An aspartate on a helix of the target, an exonuclease domain-containing protein from Mycobacteriaceae, formed hydrogen bonds with a run of consecutive residues in the starting design, a 65-residue minibinder.

Target sequence: MTDIVFMDTETLGLDIDAPIWEFAAIRRSVETGKESRLHLFIDHSPDSWIASPDLPAEFIADYKRRYRILDSCTRELAADLISSFLDGRPHIIGAVPNFDTERISHQLLRPARIPDPWHYHLIDVENLVAGYLAARGELIPPPWKSDQLSAAVGVDPNDFGRHTAMGDVLWTRAQWDAVMGARA

Starting binder sequence: MTELERAMEEAGVSPEDRARVQPLRLRTHLVGLLPQDDGTPRLVVAVHRRTGAIIPASAVDISWA

Here is the predicted structure of the unmutated complex.
């Protein structure tokens, strides 16, 4: 059995090159059930990205409130810490986790010549919840709203620091536990 | 004097704290982790293992549970 990691990033947009500025993850040991955490702010060049007319004002305001350049690490150090934390090819769990893995690989790992450390079988928590509900006769057809899926399994998204990397990690973990713990 | 001890001195880590720092060897960095009162380690310095470049705590804020 393989460890699982709840993971989320914050970026300055949807483009593959939009800088990752925050990373958070919680790793759960399959052997002990114990959890470890990694939470980083990552150095980047914000100017053209935060000036974009396509970024909602609330997104920019949150970024300016929470990002501090003096509290960030270099991209090479971030790559080193993230790959070490993900050692052993754990399954990555997240909302649309391929968004995060593709950007981490493209912006951080490949430039540092680090191979992708995760298991290739990613776990989308929204797919998991939708499948669980369908099996219970509570089908919600796509496209889903993330908050609707969460609420349907008894996880109130307002209980979390939504739209922060660690807040969304905690929210993802709560949904996993609601679905997977229901079988205990 | 070890590479990490030199880096801690240059980064301004107090002698008291240096004694408690635990090294963690990563792929390309050697990092110093200082245990906190709440049990979480804090990264206080990193050294690039090939170049010797020193990354002081003031440039890095990492929370590790």
């Amino acid at each position: 059995m393989t460890d699982i990691v709840f993971m989320d990033t914050e970026t300055l947009g949807l483009d593959i090159d939009a800088p990752i500025w925050e990373f958070a993850a919680i790793r759960r040991s399959v052997e002990t059930g114990k959890e470890s955490r990694l939470h980083l702010f990552i150095d980047h060049s914000p100017d053209s990205w935060i000036a974009s007319p396509d970024l909602p004002a609330e997104f920019i305001a949150d970024y300016k409130r929470r990002y501090r350049i003096l509290d960030s690490c270099t991209r090479e150090l971030a790559a080193d810490l993230i790959s070490s934390f993900l050692d052993g090819r754990p399954h990555i769990i997240g909302a649309v986790p391929n968004f995060d893995t593709e950007r981490i690989s493209h912006q951080l790992l490949r430039p540092a010549r680090i191979p992708d450390p995760w298991h290739y079988h990613l776990i989308d928590v929204e797919n998991l919840v939708a499948g669980y509900l369908a099996a219970r006769g509570e089908l919600i057809p796509p496209p889903w709203k993330s908050d609707q899926l969460s609420a349907a399994v008894g996880v109130d998204p307002n209980d979390f620091g939504r739209h922060t990397a660690m807040g969304d990690v905690l929210w993802t973990r709560a949904q996993w536990d609601a679905v997977m713990g229901a079988r205990a | 004097m070890t590479e990490l001890e030199r880096a801690m001195e240059e980064a301004g880590v107090s002698p008291e704290d240096r004694a408690r720092v635990q090294p963690l060897r990563l792929r390309t960095h050697l990092v110093g982790l200082l245990p906190q009162d709440d049990g979480t380690p804090r990264l206080v310095v990193a050294v690039h293992r090939r170049t010797g470049a020193i990354i002081p705590a003031s440039a890095v804020d990492i929370s590790w549970a």

That aspartate was D80. All structures and binding effects described here were computed rather than measured. Each trial mutated the best binder so far, called the reference; mutated residues belong to the binder, and their contact partners to the target.

The first trial was R27->I + I62->F. Loop residue R27 had hydrogen-bonded to D80 and the R113 backbone and rested on I114, while strand residue I62 lay against L38. The variant was predicted to bind worse. The R113 bond disappeared, although binder S63 gained one to the target's R37 backbone. Neither mutation could be blamed separately.

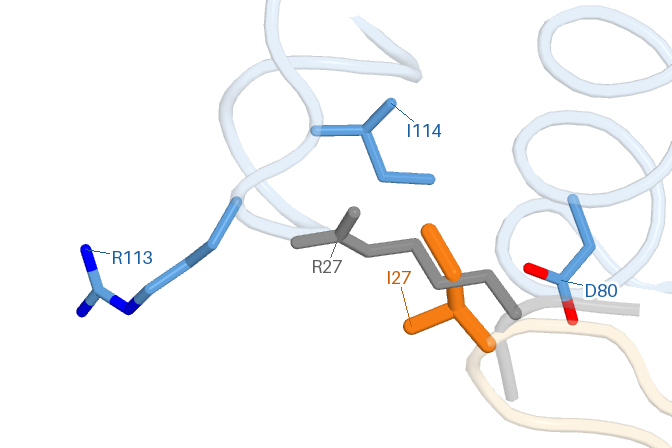
R27->I beside target D80, R113 and I114, with the old side chain gray, the new one orange and target residues blue. These views use one predicted model apiece and draw its polar contacts as dashes; the text counts only contacts that most of the models share.

L26->A shortened a loop leucine seated against D80 and L81. With alanine present, the modelled hold loosened greatly. Alanine only grazed D80 and S84, suggesting that the leucine's nonpolar bulk was needed to cover this part of the helix.

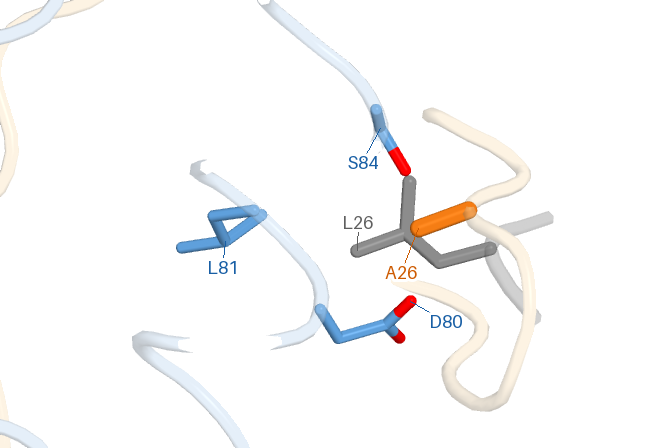
L26->A with target D80, L81 and S84.

A59->K lengthened a loop residue that had skimmed D71 and S72. Predicted affinity changed little, and the reference was retained. Lysine lay against D71 and made a backbone-to-backbone hydrogen bond with it, without evident benefit.

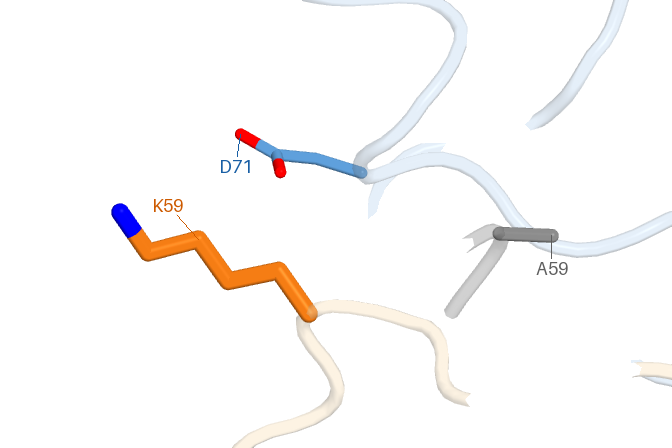
A59->K near target D71, with the old binder laid onto the new pose.

A46->E placed an acid on a strand where alanine had met L77. Computed binding deteriorated sharply. Glutamate made only glancing contact with T74 and L77, probably being too large and polar for this nonpolar spot.

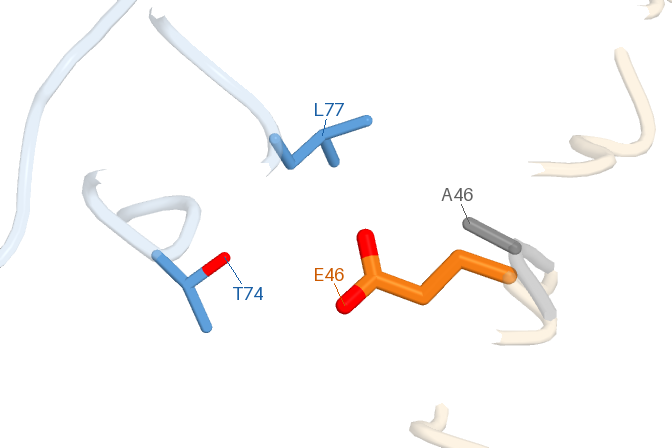
A46->E with target T74 and L77.

L26->Q exchanged the leucine on D80 and L81 for a polar residue of similar size. It was expected to weaken binding severely. No reliable bound arrangement emerged, suggesting that size could not substitute for hydrophobic character.

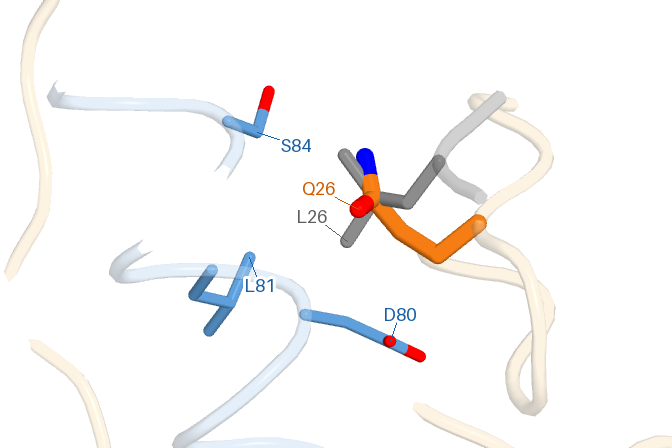
L26->Q with target D80, L81 and S84.

D61->L replaced a strand aspartate that had scarcely reached H39. The prediction was an improvement, and the variant became the reference. The backbones of L61 and target H39 now hydrogen-bonded, and binder A59 settled against F41. Aspartate is a poor strand former, so its removal may have helped the strands pair.

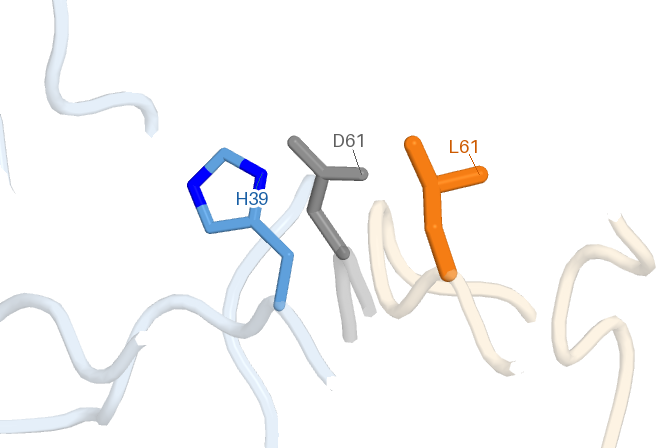
D61->L near target H39, with the old binder laid onto the new pose.

S58->K + A59->K altered the adjoining loop, where S58 had brushed L70, D71 and S72, and A59 contacted F41 and D71. This variant bound better in the model and was carried forward. K58 lay along D71 and S72 and hydrogen-bonded to the S72 backbone, while K59 kept alanine's contacts; binder I55 and V60 left T74 and C73, respectively. The longer reach at 58 plausibly helped, although this trial did not isolate it.

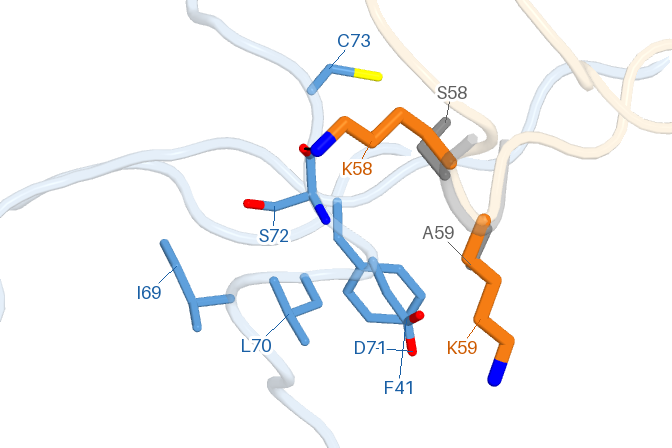
S58->K + A59->K with target F41 and I69 through C73.

L43->I + L61->I changed two strand leucines, the first marginally touching L77 and L81, the second paired with H39. The calculation flagged a large affinity loss. I43 reached L81 and I61 added R37, but binder V60 lost its contact with L81. Branching nearer the backbone may have disturbed the fit at either position.

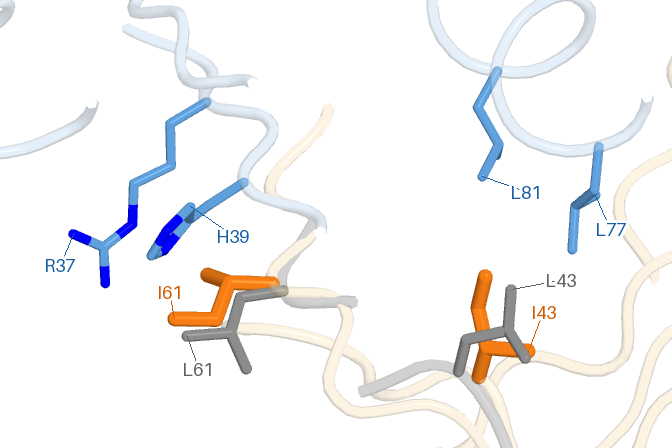
L43->I + L61->I with target R37, H39, L77 and L81.

K58->L replaced the lysine lying along D71 and S72. Predicted binding deteriorated markedly. Leucine met C73 instead, the S72 hydrogen bond vanished, and binder K59 left F41. This target loop apparently suited a side chain able to donate hydrogen bonds and complement the acidic D71.

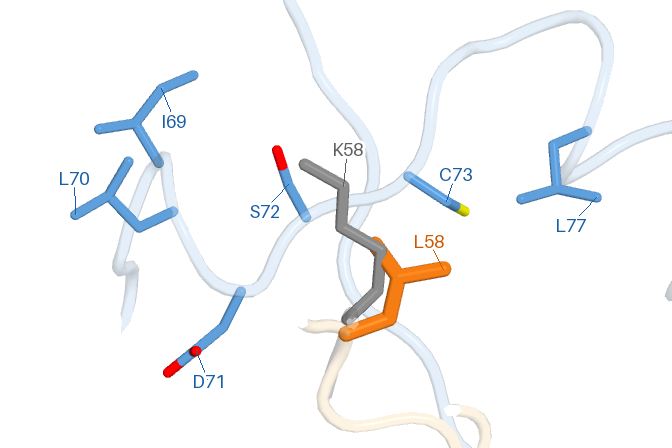
K58->L with target I69 through C73 and L77.

H48->Q changed a strand histidine hydrogen-bonded to E76. The mutation was expected to weaken binding. Glutamine found no lasting partner, perhaps because its flexible chain positioned a donor less well than the ring had.

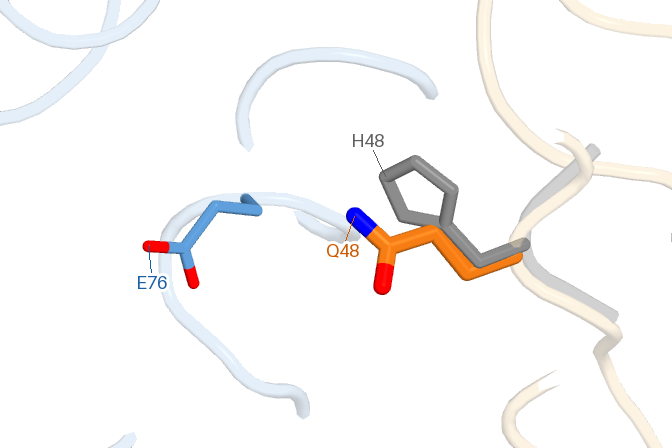
H48->Q with target E76.

L26->Y + K58->N replaced both the leucine on D80 and L81 and the lysine on D71 and S72. The computed result was a major setback. The binder could not be placed with confidence, leaving no contacts to interpret, although both positions had already shown sensitivity.

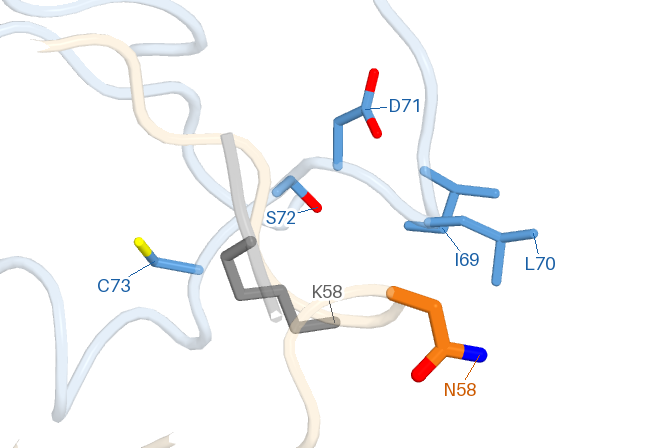
K58->N near target I69 through C73, with the variant laid onto the earlier design's pose.

A46->R put a long, basic side chain where alanine touched L77. The variant was predicted to bind far worse and had no dependable docked structure. Since glutamate had also fared badly, size or charge of either sign was the likely obstacle.

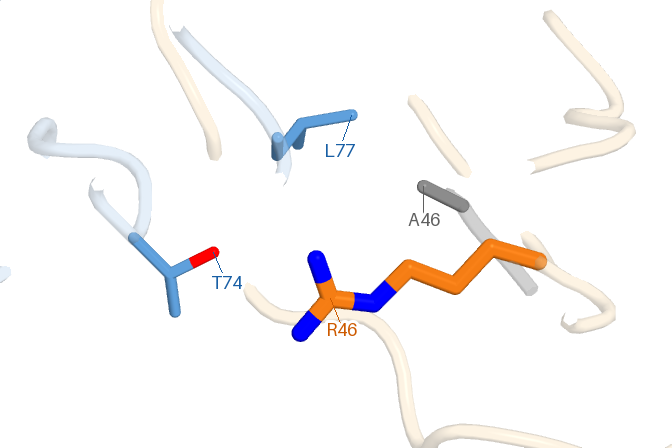
A46->R with target T74 and L77.

L26->K + A57->Q changed the leucine covering D80 and L81 and a loop alanine at the fringe of L70. With both present, the modelled hold loosened drastically, and the binder's placement became uncertain. Earlier trials made the loss of L26 the likelier cause, without excluding position 57.

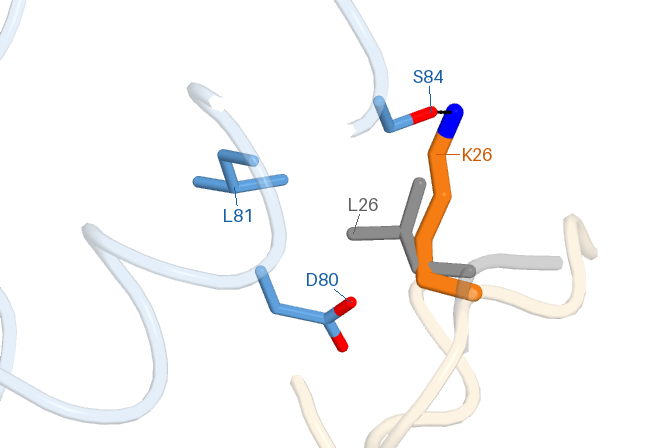
L26->K with target D80, L81 and S84.

K59->S shortened the lysine resting on F41 and D71. A large affinity loss was predicted. Serine added a hydrogen bond to D71 but gave up F41, and binder V60 parted from L81. The lost nonpolar packing probably outweighed the new bond.

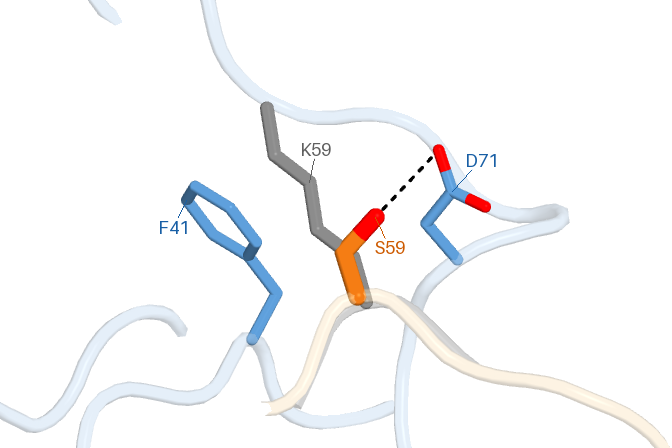
K59->S with target F41 and D71.

R27->M removed the charge from a residue that leaned on I114 and bonded to D80 through its own backbone. Computed binding deteriorated. The backbone bond survived, but the I114 contact did not, which may explain the decline.

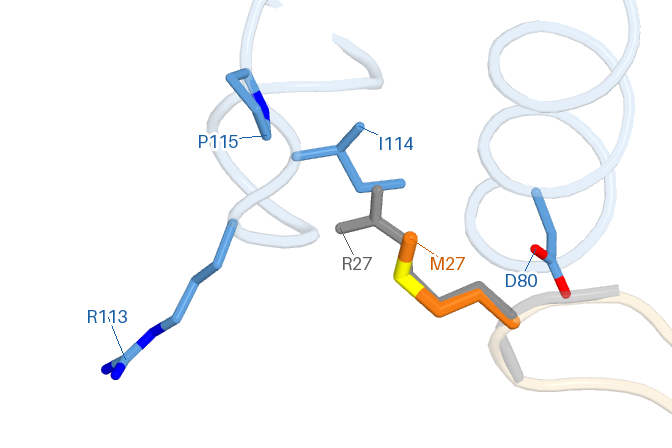
R27->M with target D80, R113, I114 and P115.

R27->Q substituted a neutral amide for the same arginine beside D80 and I114. It was expected to weaken binding. Again only the D80 bond remained. Because isoleucine had kept I114 in a pair that also ranked lower, arginine may have offered charge or reach beyond simple packing.

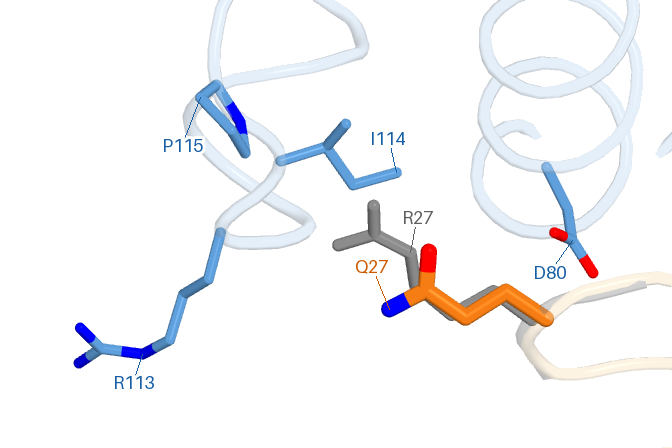
R27->Q with target D80, R113, I114 and P115.

L61->A + A65->R altered the leucine paired with H39 and the terminal alanine, whose backbone bonded to S36. The prediction was an improvement, and both mutations entered the reference. A61 preserved the pairing, R65 made no persistent contact, and binder T40 came against target R37. Pairing evidently did not require leucine, but the contacts did not clearly explain the gain or assign it to either mutation.

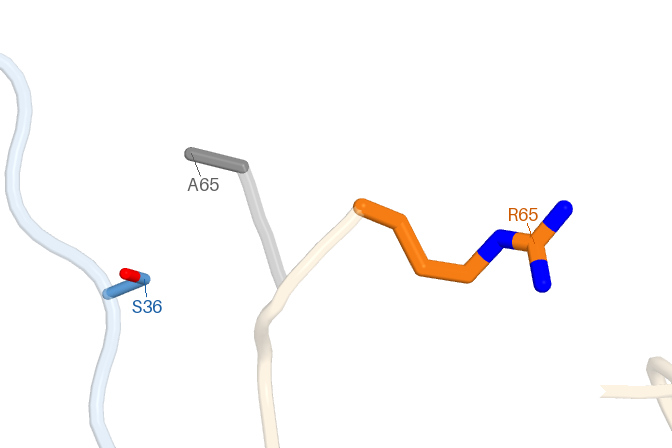
A65->R with target S36.

L43->I + V60->M changed the leucine at the edge of L77 and L81 and a strand valine nestled against L40 and L81. The variant bound far worse in the model. I43 contacted L81, methionine moved to C73, binder K58 lost its bonds to the L70 and S72 backbones, and binder T40 left R37. Both variants containing I43 had separated position 60 from L81, hinting at competition for that surface, though I43 was never tested alone.

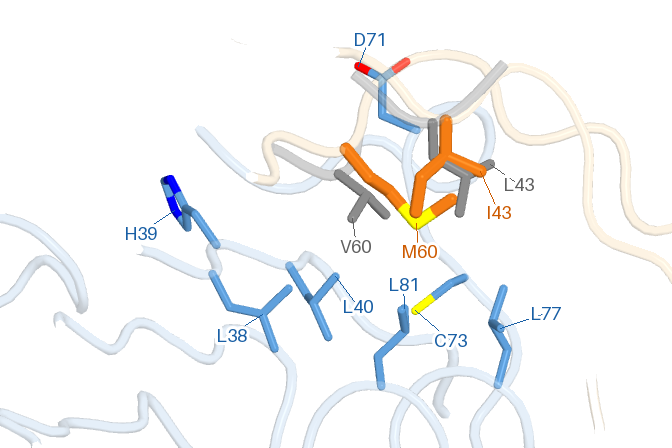
L43->I + V60->M with target residues including L40, C73, L77 and L81.

The best design overall came from the L61->A + A65->R trial. It carried S58->K + A59->K + D61->A + A65->R relative to the start, was predicted to bind far better, and had a confidently modelled interface.

Final binder sequence: MTELERAMEEAGVSPEDRARVQPLRLRTHLVGLLPQDDGTPRLVVAVHRRTGAIIPAKKVAISWR

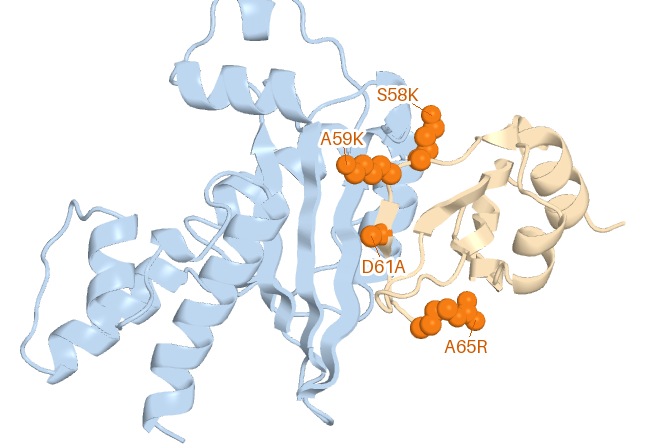
The final complex, with the target pale blue, the binder pale orange and side chains differing from the start as orange spheres.

Taken together, the predictions favored a binder engaging the target's helix, loop and strand at once. On the helix, binder residues 27 to 29 hydrogen-bonded to D80, and the preferred side chains were leucine at 26 against L81, a small alanine at 46 against L77 and histidine at 48 for E76, with arginine at 27 reaching nearby I114. At the loop, the predictions favored lysine at 58 for the L70 and S72 backbones, and a residue at 59 that maintained contact with F41, as lysine did.

Along the strand, the best design placed valine at 60 against target L40 and L81, and paired position 61 with the H39 backbone, a role served by alanine or leucine but not aspartate. Binder I62, S63 and W64 extended the interface to L38, R37 and F85, respectively. The predictions disfavored small or polar residues at 26, large charged ones at 46, replacement of R27 or H48, leucine at 58, serine at 59, and combinations that drew position 60 away from L81.